The target is a bacterial DUF4262 domain-containing protein, and its site poses a mixed chemical problem. An exposed strand offers backbone hydrogen-bonding groups, greasy and aromatic side chains lie beside histidines, and positive and negative charges sit around them. A binder has to pair with the strand, fill the greasy ground and match the charges, all at once. Every structure and every change in binding described here is computed by a model that judges predicted interfaces, not measured, so whether any design really binds is unknown.

Target sequence: MADRQTHRDETVAEHIQRYGWHCLHVQPEHPDQVPFSYTIGFNQCHQAPEVMVFNMPRDRAHALLSACAAMLAEGHRIQPGIRNGDVLSGGYDVIFKRVDPRFHREYLGMALRHAPETPLDAVVMFLPDADHRYPWEDGYAYVDVSEALGIVQQRSQGQPL

Starting binder, an 84-residue minibinder and the first template: MIESYRGRLERDDGASEYEIRLNRDDATVTVLVDGREFIVRLADPSSSLDDLRLVSAELEEDEDGEYLPVLIFERDGFFFSIVR

Structure prediction before any mutation:
Amino acid sequence: MADRQTHRDETVAEHIQRYGWHCLHVQPEHPDQVPFSYTIGFNQCHQAPEVMVFNMPRDRAHALLSACAAMLAEGHRIQPGIRNGDVLSGGYDVIFKRVDPRFHREYLGMALRHAPETPLDAVVMFLPDADHRYPWEDGYAYVDVSEALGIVQQRSQGQPL
Amino acid sequence: MIESYRGRLERDDGASEYEIRLNRDDATVTVLVDGREFIVRLADPSSSLDDLRLVSAELEEDEDGEYLPVLIFERDGFFFSIVR
């Protein structure tokens, strides 16, 4: 006899309470889309934005987001637009950029449904290439994250970046 | 190998009972809802599902009203979901 009570008792909410966060990996249906992953529980457990990463294999994305969880558990904070050396090794820094809220429903639906009464805050984590360049810089030579660049906030006052 | 979850999708105009079946051999998901059947492939060529424990499977609707199976897995105390 299957025990539906056991499956119901192991919800995303219960996993976040027990382990501090949940990782969601989204596989694309169409070849012109890239996979992405994001966290659920960083808002709740760390008072920090949820973190997204684009165009990474599942296990790599999970490892990267786990490193973010560990960084937050050590008391470090996410500061959008600022180089962060606490996620990657080897002297490489990540840069977080805030997701424009108009894309929350399209990309972060499970995070929204998890805590619908709490305003969602989210960032995309951008990785450098081997030469320490970022996707918005000339000559960037790593994964294609053009989709992610399209959902992050831009400086609106004519400020280039 | 087939693993199955059943549930109920609440809607404005009623409820639909559904069943979600995971076939780990080809990483496909079969959804049975409202007398219909459709198949979604979860395959990630770089990663296998074999070392993941399926904890839950739920049916959701996206903004366009399309059905979205959400499978929740666990490995080594970490929980994550794979969709589409």

In the starting template, the binder's last strand lies along the target strand H22 to V26. Binder S81 and V83 share backbone hydrogen bonds with it, while F78, F79 and F80 pack on nearby side chains. Around this core, binder E60 forms a salt bridge with the target's R113, and binder R75 forms one with D59, though R75 also sits close to the like-charged R58.

**Variant 1: F80H and V83Y**

What happens when two residues of the pairing strand, F80 and V83, become H and Y?

Result: Predicted affinity falls, and the template stays. In the template, F80 packs on the target's C23 and R58, and V83 packs on V26 while its backbone pairs with H25 and Q27. The variant cannot be placed with confidence, so its new contacts are unknown. Tyrosine is much larger than valine and may crowd the spot beside V26, but the two replacements are not separated.

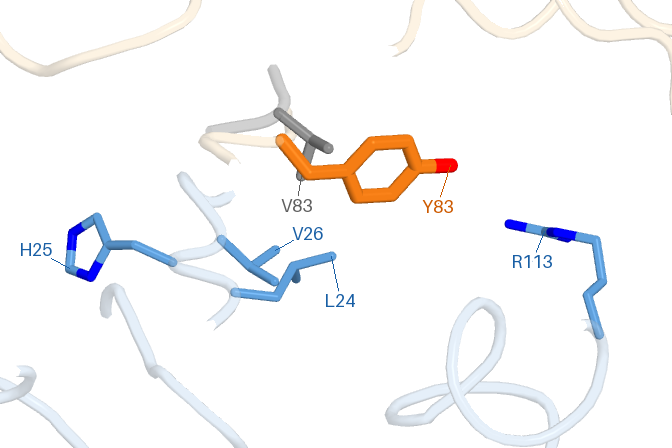
Close-up of V83Y near the target's L24, H25, V26 and R113, with the old side chain gray, the new one orange and the target blue. In every panel, a dashed line is a polar contact in that particular model; the text goes by what most predictions agree on, which may be fewer bonds.

**Variant 2: V55L and E60M**

Can strand 5 of the binder take two greasy replacements, V55L and E60M?

Result: Predicted affinity falls, so the template is unchanged. V55 has no lasting contact with the target, whereas E60 holds the salt bridge with R113. Methionine carries no charge and cannot keep that bridge, which probably costs binding. The model gives no reliable placement to show what replaces it.

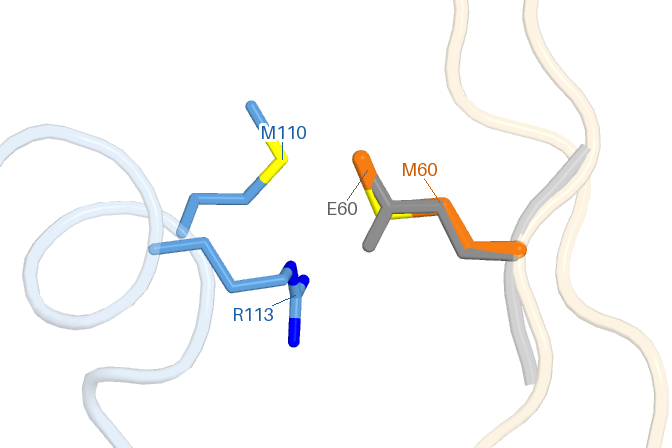
Close-up of E60M near the target's M110 and R113, with the variant laid onto the earlier design's pose.

**Variant 3: Y5W, V55G, F79V and S81E**

How does the template respond to Y5W and V55G, away from the main contacts, together with F79V and S81E on the pairing strand?

Result: Predicted affinity falls sharply, and the template stays. Y5 and V55 make no steady contact. F79 packs on the target's H15 and Y19, and S81 hydrogen-bonds to H22 while pairing with C23 and H25. Glutamate is bulkier than serine and may fit poorly so close to the target strand. With four replacements and an uncertain pose, the blame cannot be divided.

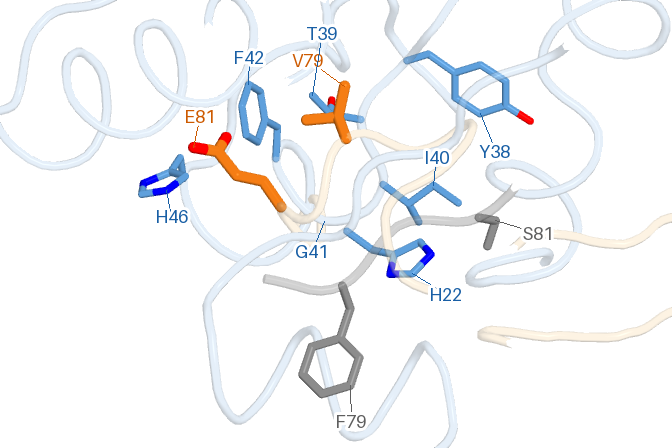
Close-up of F79V and S81E near the target's H22, Y38, T39, I40, G41, F42 and H46, with the variant laid onto the earlier design's pose.

**Variant 4: V55D, R75Y and F78E**

What if a new acid replaces V55, another replaces F78, and R75 becomes tyrosine?

Result: Predicted affinity drops a long way, and the template is kept. V55 again has no steady partner. R75 bridges to the target's D59, and F78 packs on H62. Tyrosine lacks arginine's positive charge, so losing the bridge to D59 is a likely cost. The variant's own contacts cannot be read with confidence.

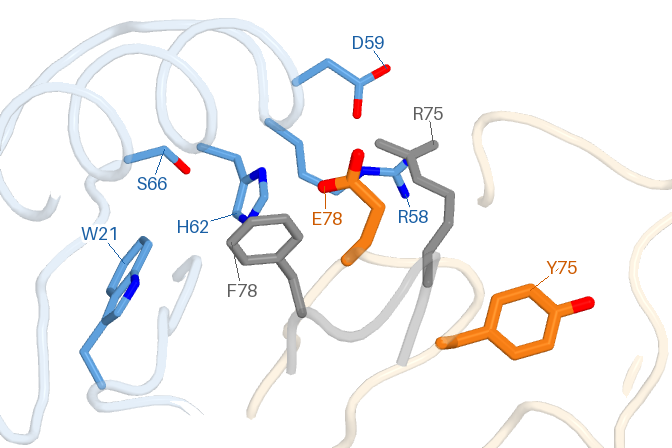
Close-up of R75Y and F78E near the target's W21, R58, D59, H62 and S66, with the variant laid onto the earlier design's pose.

**Variant 5: E60N, E63D, F79R and V83A**

Do four contact residues tolerate the replacements E60N, E63D, F79R and V83A?

Result: Predicted affinity falls, and the template does not change. E60 bridges to the target's R113, E63 packs on R105, F79 on H15 and Y19, and V83 on V26. Asparagine has no charge to offer R113, a plausible part of the loss. E63D keeps its charge, but nothing here isolates any one replacement, and the modelled pose is unsure.

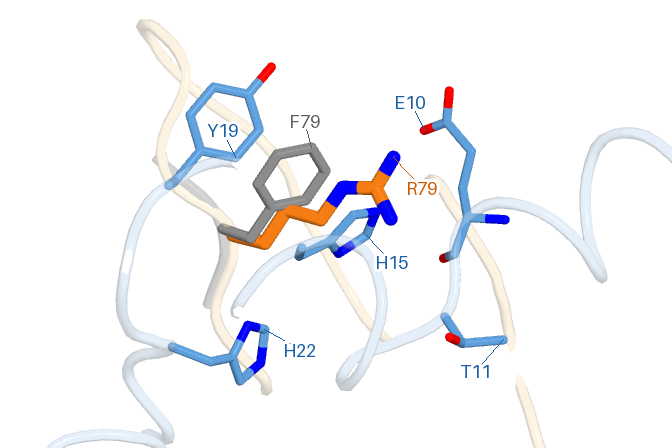
Close-up of F79R near the target's E10, T11, H15, Y19 and H22, with the variant laid onto the earlier design's pose.

**Variant 6: R75Y and S81T**

Does R75Y fare differently when its companion is the mild replacement S81T?

Result: Predicted affinity falls, and the template remains. R75 gives up its bridge to the target's D59. At 81, serine hydrogen-bonds to H22, and threonine keeps the hydroxyl but adds bulk. The lost charge at 75 is again a reasonable suspect, though the pair is not split and the new interface is not settled.

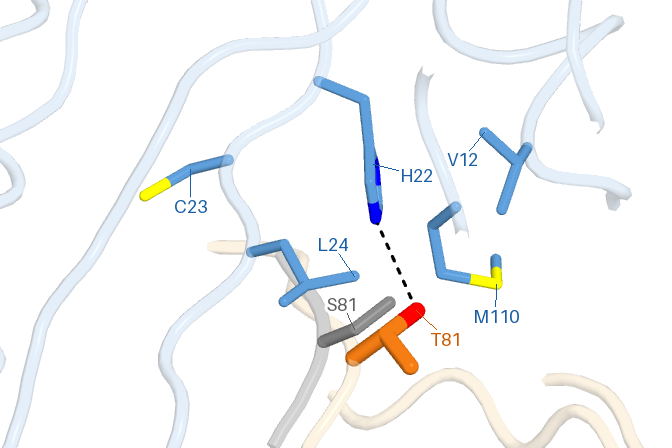
Close-up of S81T near the target's V12, H22, C23, L24 and M110.

**Variant 7: L52F and F79M**

What follows when L52 gains a ring and F79 loses one?

Result: Predicted affinity falls, so the template holds. L52 only grazes the target's R58, while F79 packs on H15 and Y19. Both replacements stay greasy, and the template's contacts do not explain the drop. The model offers no trustworthy pose to help.

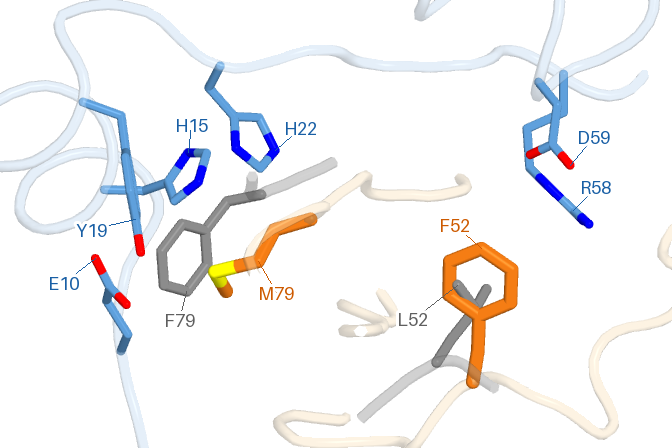
Close-up of L52F and F79M near the target's E10, H15, Y19, H22, R58 and D59.

**Variant 8: S48D, F79Y and F80A**

Can the template absorb S48D in a loop along with F79Y and F80A on the strand?

Result: Predicted affinity goes down, and the template stays. S48 hydrogen-bonds to the target's R58 through its backbone, F79 packs on H15 and Y19, and F80 covers C23 and R58. Alanine is far smaller than phenylalanine and probably leaves that last patch poorly filled. The three effects remain mixed, and the placement is doubtful.

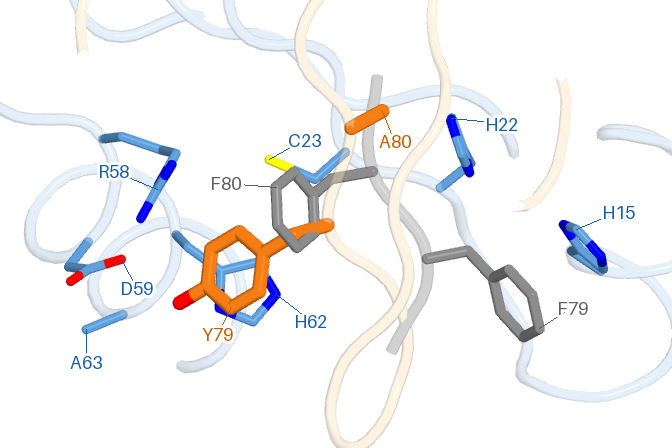
Close-up of F79Y and F80A near the target's H15, H22, C23, R58, D59, H62 and A63, with the variant laid onto the earlier design's pose.

**Variant 9: L49I, E63D, P69L and F79P**

What do L49I, E63D and P69L do when combined with proline at position 79?

Result: Predicted affinity rises sharply, and this variant becomes the template. P79 still packs on the target's H15 and Y19, I49 still grazes R58, and L69 has no steady contact, while D63 touches R105 only lightly. The binder shifts: R41 and L42 gain backbone hydrogen bonds to Q27 and R58, and D44 packs on P57. S48 loses its hydrogen bond and V70 its packing on M110. R75 also moves away from the like-charged R58, which may help, but no single replacement earns the credit.

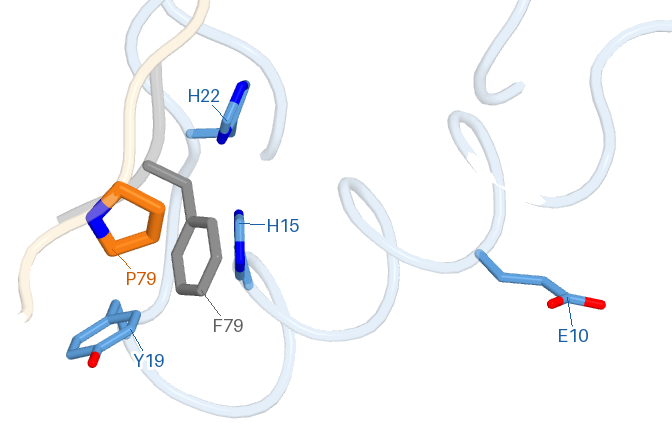
Close-up of F79P near the target's E10, H15, Y19 and H22.

**Variant 10: D12N, L59P and G77N**

Do residues with little direct contact matter, as tested by D12N, L59P and G77N?

Result: Predicted affinity falls steeply, and the template is retained. D12 and L59 have no steady target contact, and G77 offers only a backbone hydrogen bond to Y19. Proline lacks the backbone N–H that strands use for pairing, so L59P may disturb the binder's own fold. That remains an inference, as no confident structure emerges.

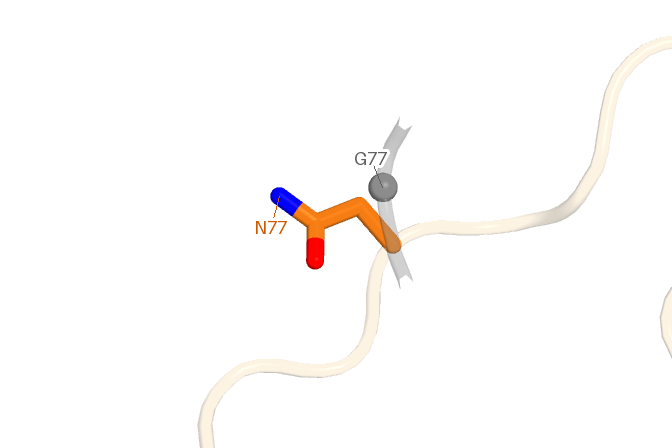
Close-up of G77N, with the variant laid onto the earlier design's pose and no target residue close enough to be drawn.

**Variant 11: D44E, P79L and V83I**

What changes when D44, P79 and V83 each receive a larger side chain?

Result: Predicted affinity rises, and the variant becomes the template. E44 keeps its packing on the target's P57 and R58 and its side-chain hydrogen bond to R58's backbone, and adds a salt bridge with R58. L79 keeps H15 but drops Y19. I83 holds the strand pairing and L24, and adds V26, while S46 loses P57. The new charge pair is a likely benefit, though the three replacements arrive together.

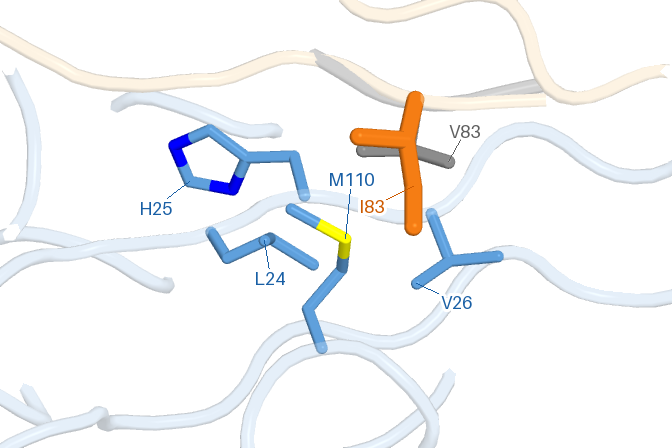
Close-up of V83I near the target's L24, H25, V26 and M110.

**Variant 12: E44Q, S46E, F80W and S81M**

Can E44Q, S46E, F80W and S81M improve the new template?

Result: Predicted affinity falls far, and the template stands. E44 bridges to the target's R58, S46 grazes P57, F80 packs on C23 and H25, and S81 hydrogen-bonds to H22 and pairs with the strand. Glutamine is neutral and cannot keep the salt bridge, one probable loss among several. The resulting pose is too uncertain to apportion them.

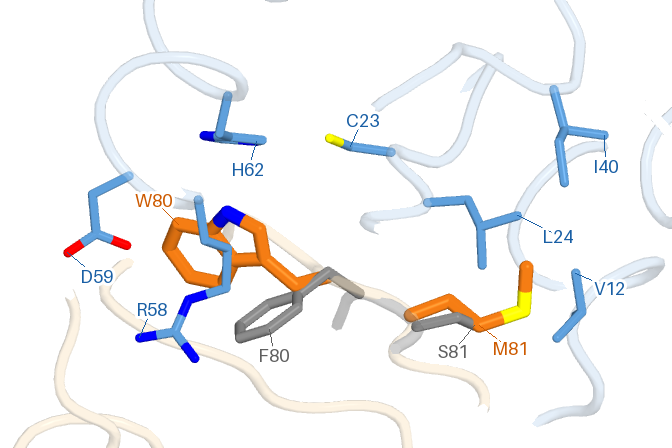
Close-up of F80W and S81M near the target's V12, C23, L24, I40, R58, D59 and H62.

**Variant 13: E10D and F80L**

Is a greasy side chain enough at 80, when F80L is paired with E10D?

Result: Predicted affinity falls sharply, with no change of template. The binder's E10 has no steady contact, while F80 packs on the target's C23 and H25. Leucine is greasy but has no aromatic ring, which may matter beside H25. E10D is not ruled out, and the model is unsure of the new arrangement.

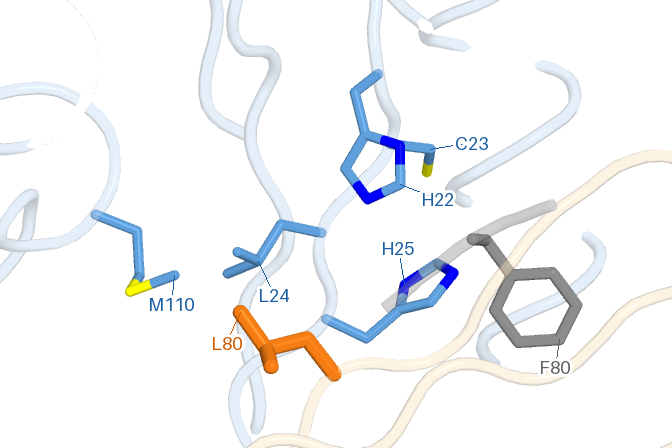
Close-up of F80L near the target's H22, C23, L24, H25 and M110, with the variant laid onto the earlier design's pose.

**Variant 14: E44Y, V70Y and R84H**

Can aromatic side chains do the work of E44, V70 and R84?

Result: Predicted affinity falls a long way, and the template stays. Y44 hydrogen-bonds to the target's Q27 and packs on Q27 and P57, but loses the bridge to R58. Y70 keeps R8 and adds M110; H84 keeps Q27 but loses E29. Elsewhere, R41 loses its hydrogen bond to Q27, and F80 and I82 leave H25, though F80 gains R58. Tyrosine's lack of negative charge opposite R58 is a plausible cost, not an isolated one.

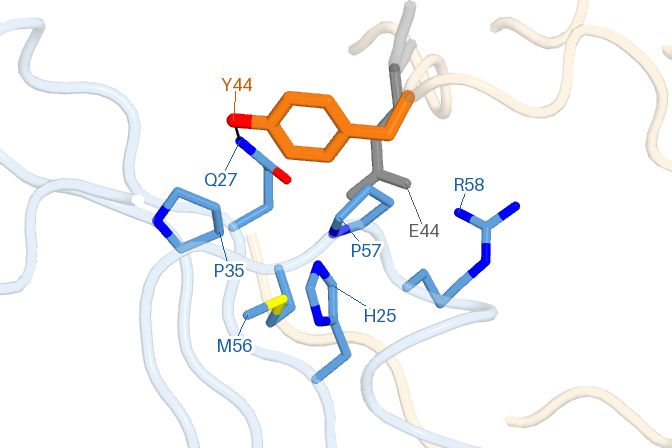
Close-up of E44Y near the target's H25, Q27, P35, M56, P57 and R58.

**Variant 15: F78Q and I83V**

What if F78 turns polar while I83 returns to valine?

Result: Predicted affinity rises, and this variant is the new template. F78 packs on the target's H15 and H62, whereas Q78 makes only light contact with H15 and Y19. V83 keeps every contact that I83 has, and F80 gains H62. The contacts alone do not explain the gain, since one residue's loss is only partly offset by another's new packing.

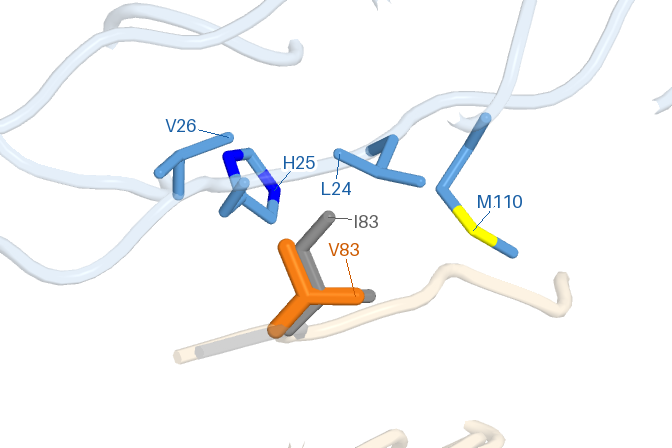
Close-up of I83V near the target's L24, H25, V26 and M110.

**Variant 16: E66R and I72N**

How do a charge reversal, E66R, and a polar replacement, I72N, affect strand 6?

Result: Predicted affinity rises, and the variant becomes the template. R66 now lightly touches the target's E29, and N72 exchanges packing on R8 for a slight touch on V12. E58 and E60 lose salt bridges with R8, and V70 loses its packing there. In return, R53 bridges to D9, V55 packs on D9, and L79 reaches V12. The new opposite-charge pair at D9 may help, but the contacts lost at R8 leave the net gain only partly explained.

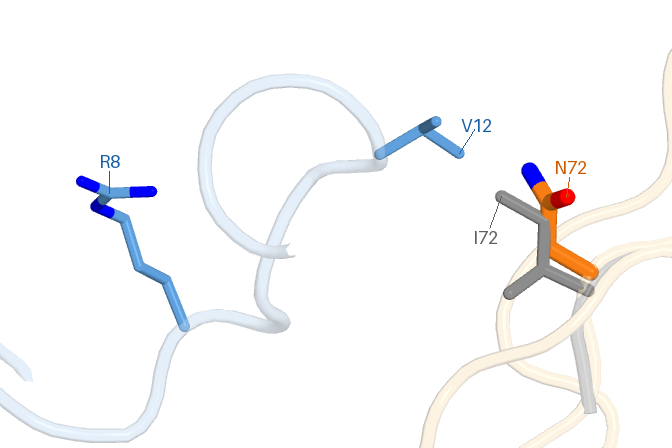
Close-up of I72N near the target's R8 and V12.

**Variant 17: E44S, D64S, F80L and V83L**

Does the interface survive E44S, D64S, F80L and V83L together?

Result: Predicted affinity falls sharply, and the template is kept. S44 retains only packing on the target's P57, and S64 loses the salt bridge with R105. The binder sits differently: L80 packs on L24 and takes over the backbone pairing with H25 and Q27, while L83 has no steady contact. Serine's missing charge at 44 and 64 probably contributes, alongside the changed strand positions.

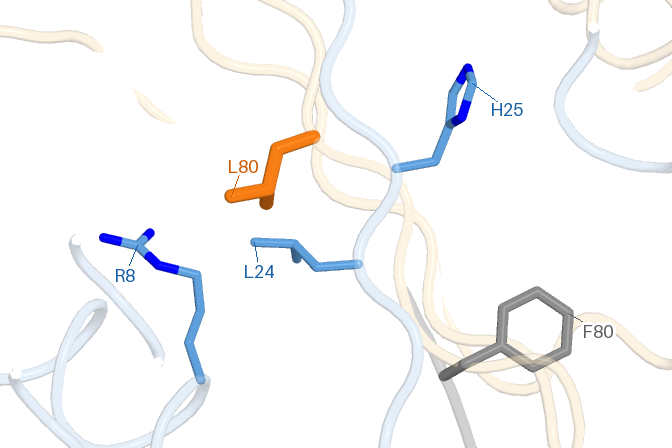
Close-up of F80L near the target's R8, L24 and H25, with the old binder laid onto the new pose.

The template after variant 16 is the overall best, with predicted affinity far above that of the starting binder: MIESYRGRLERDDGASEYEIRLNRDDATVTVLVDGREFIVRLAEPSSSIDDLRLVSAELEEDDDGRYLLVLNFERDGQLFSIVR

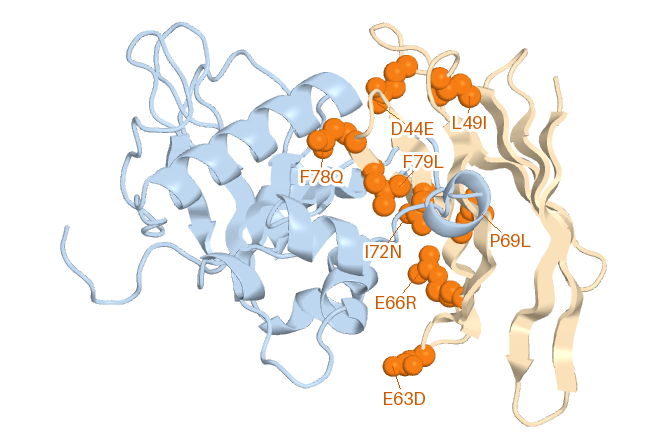
The whole final complex, with the target pale blue, the binder pale orange and the side chains that differ from the start shown as orange spheres.

**What this target wants from a binder**

The predictions favor a last strand that pairs with the target's C23, H25 and Q27. Position 83 suits valine or isoleucine; variants with alanine, leucine or tyrosine there all fall. Position 81 suits serine, small and able to hydrogen-bond to H22, and every variant with a larger residue there does worse. Position 80 favors phenylalanine, packed on C23, H25 and H62; histidine, alanine, tryptophan and leucine all appear in losing variants. Position 79 is less simple: proline and then leucine come with gains, while valine, methionine, tyrosine and arginine come with losses. Position 78 need not be greasy, since glutamine is accepted.

Around the strand, the predictions favor matched charges: glutamate at 44 for R58, an acid at 60 for R113 and at 64 for R105, and arginine at 75 for D59 and at 53 for D9. Neutral replacements at 44, 60, 64 and 75 appear only in losing variants. What to avoid, then, is bulk at 81, a lost ring at 80 and uncharged side chains opposite the target's charges. Most replacements were made in groups, so these are well-supported suspicions rather than isolated effects.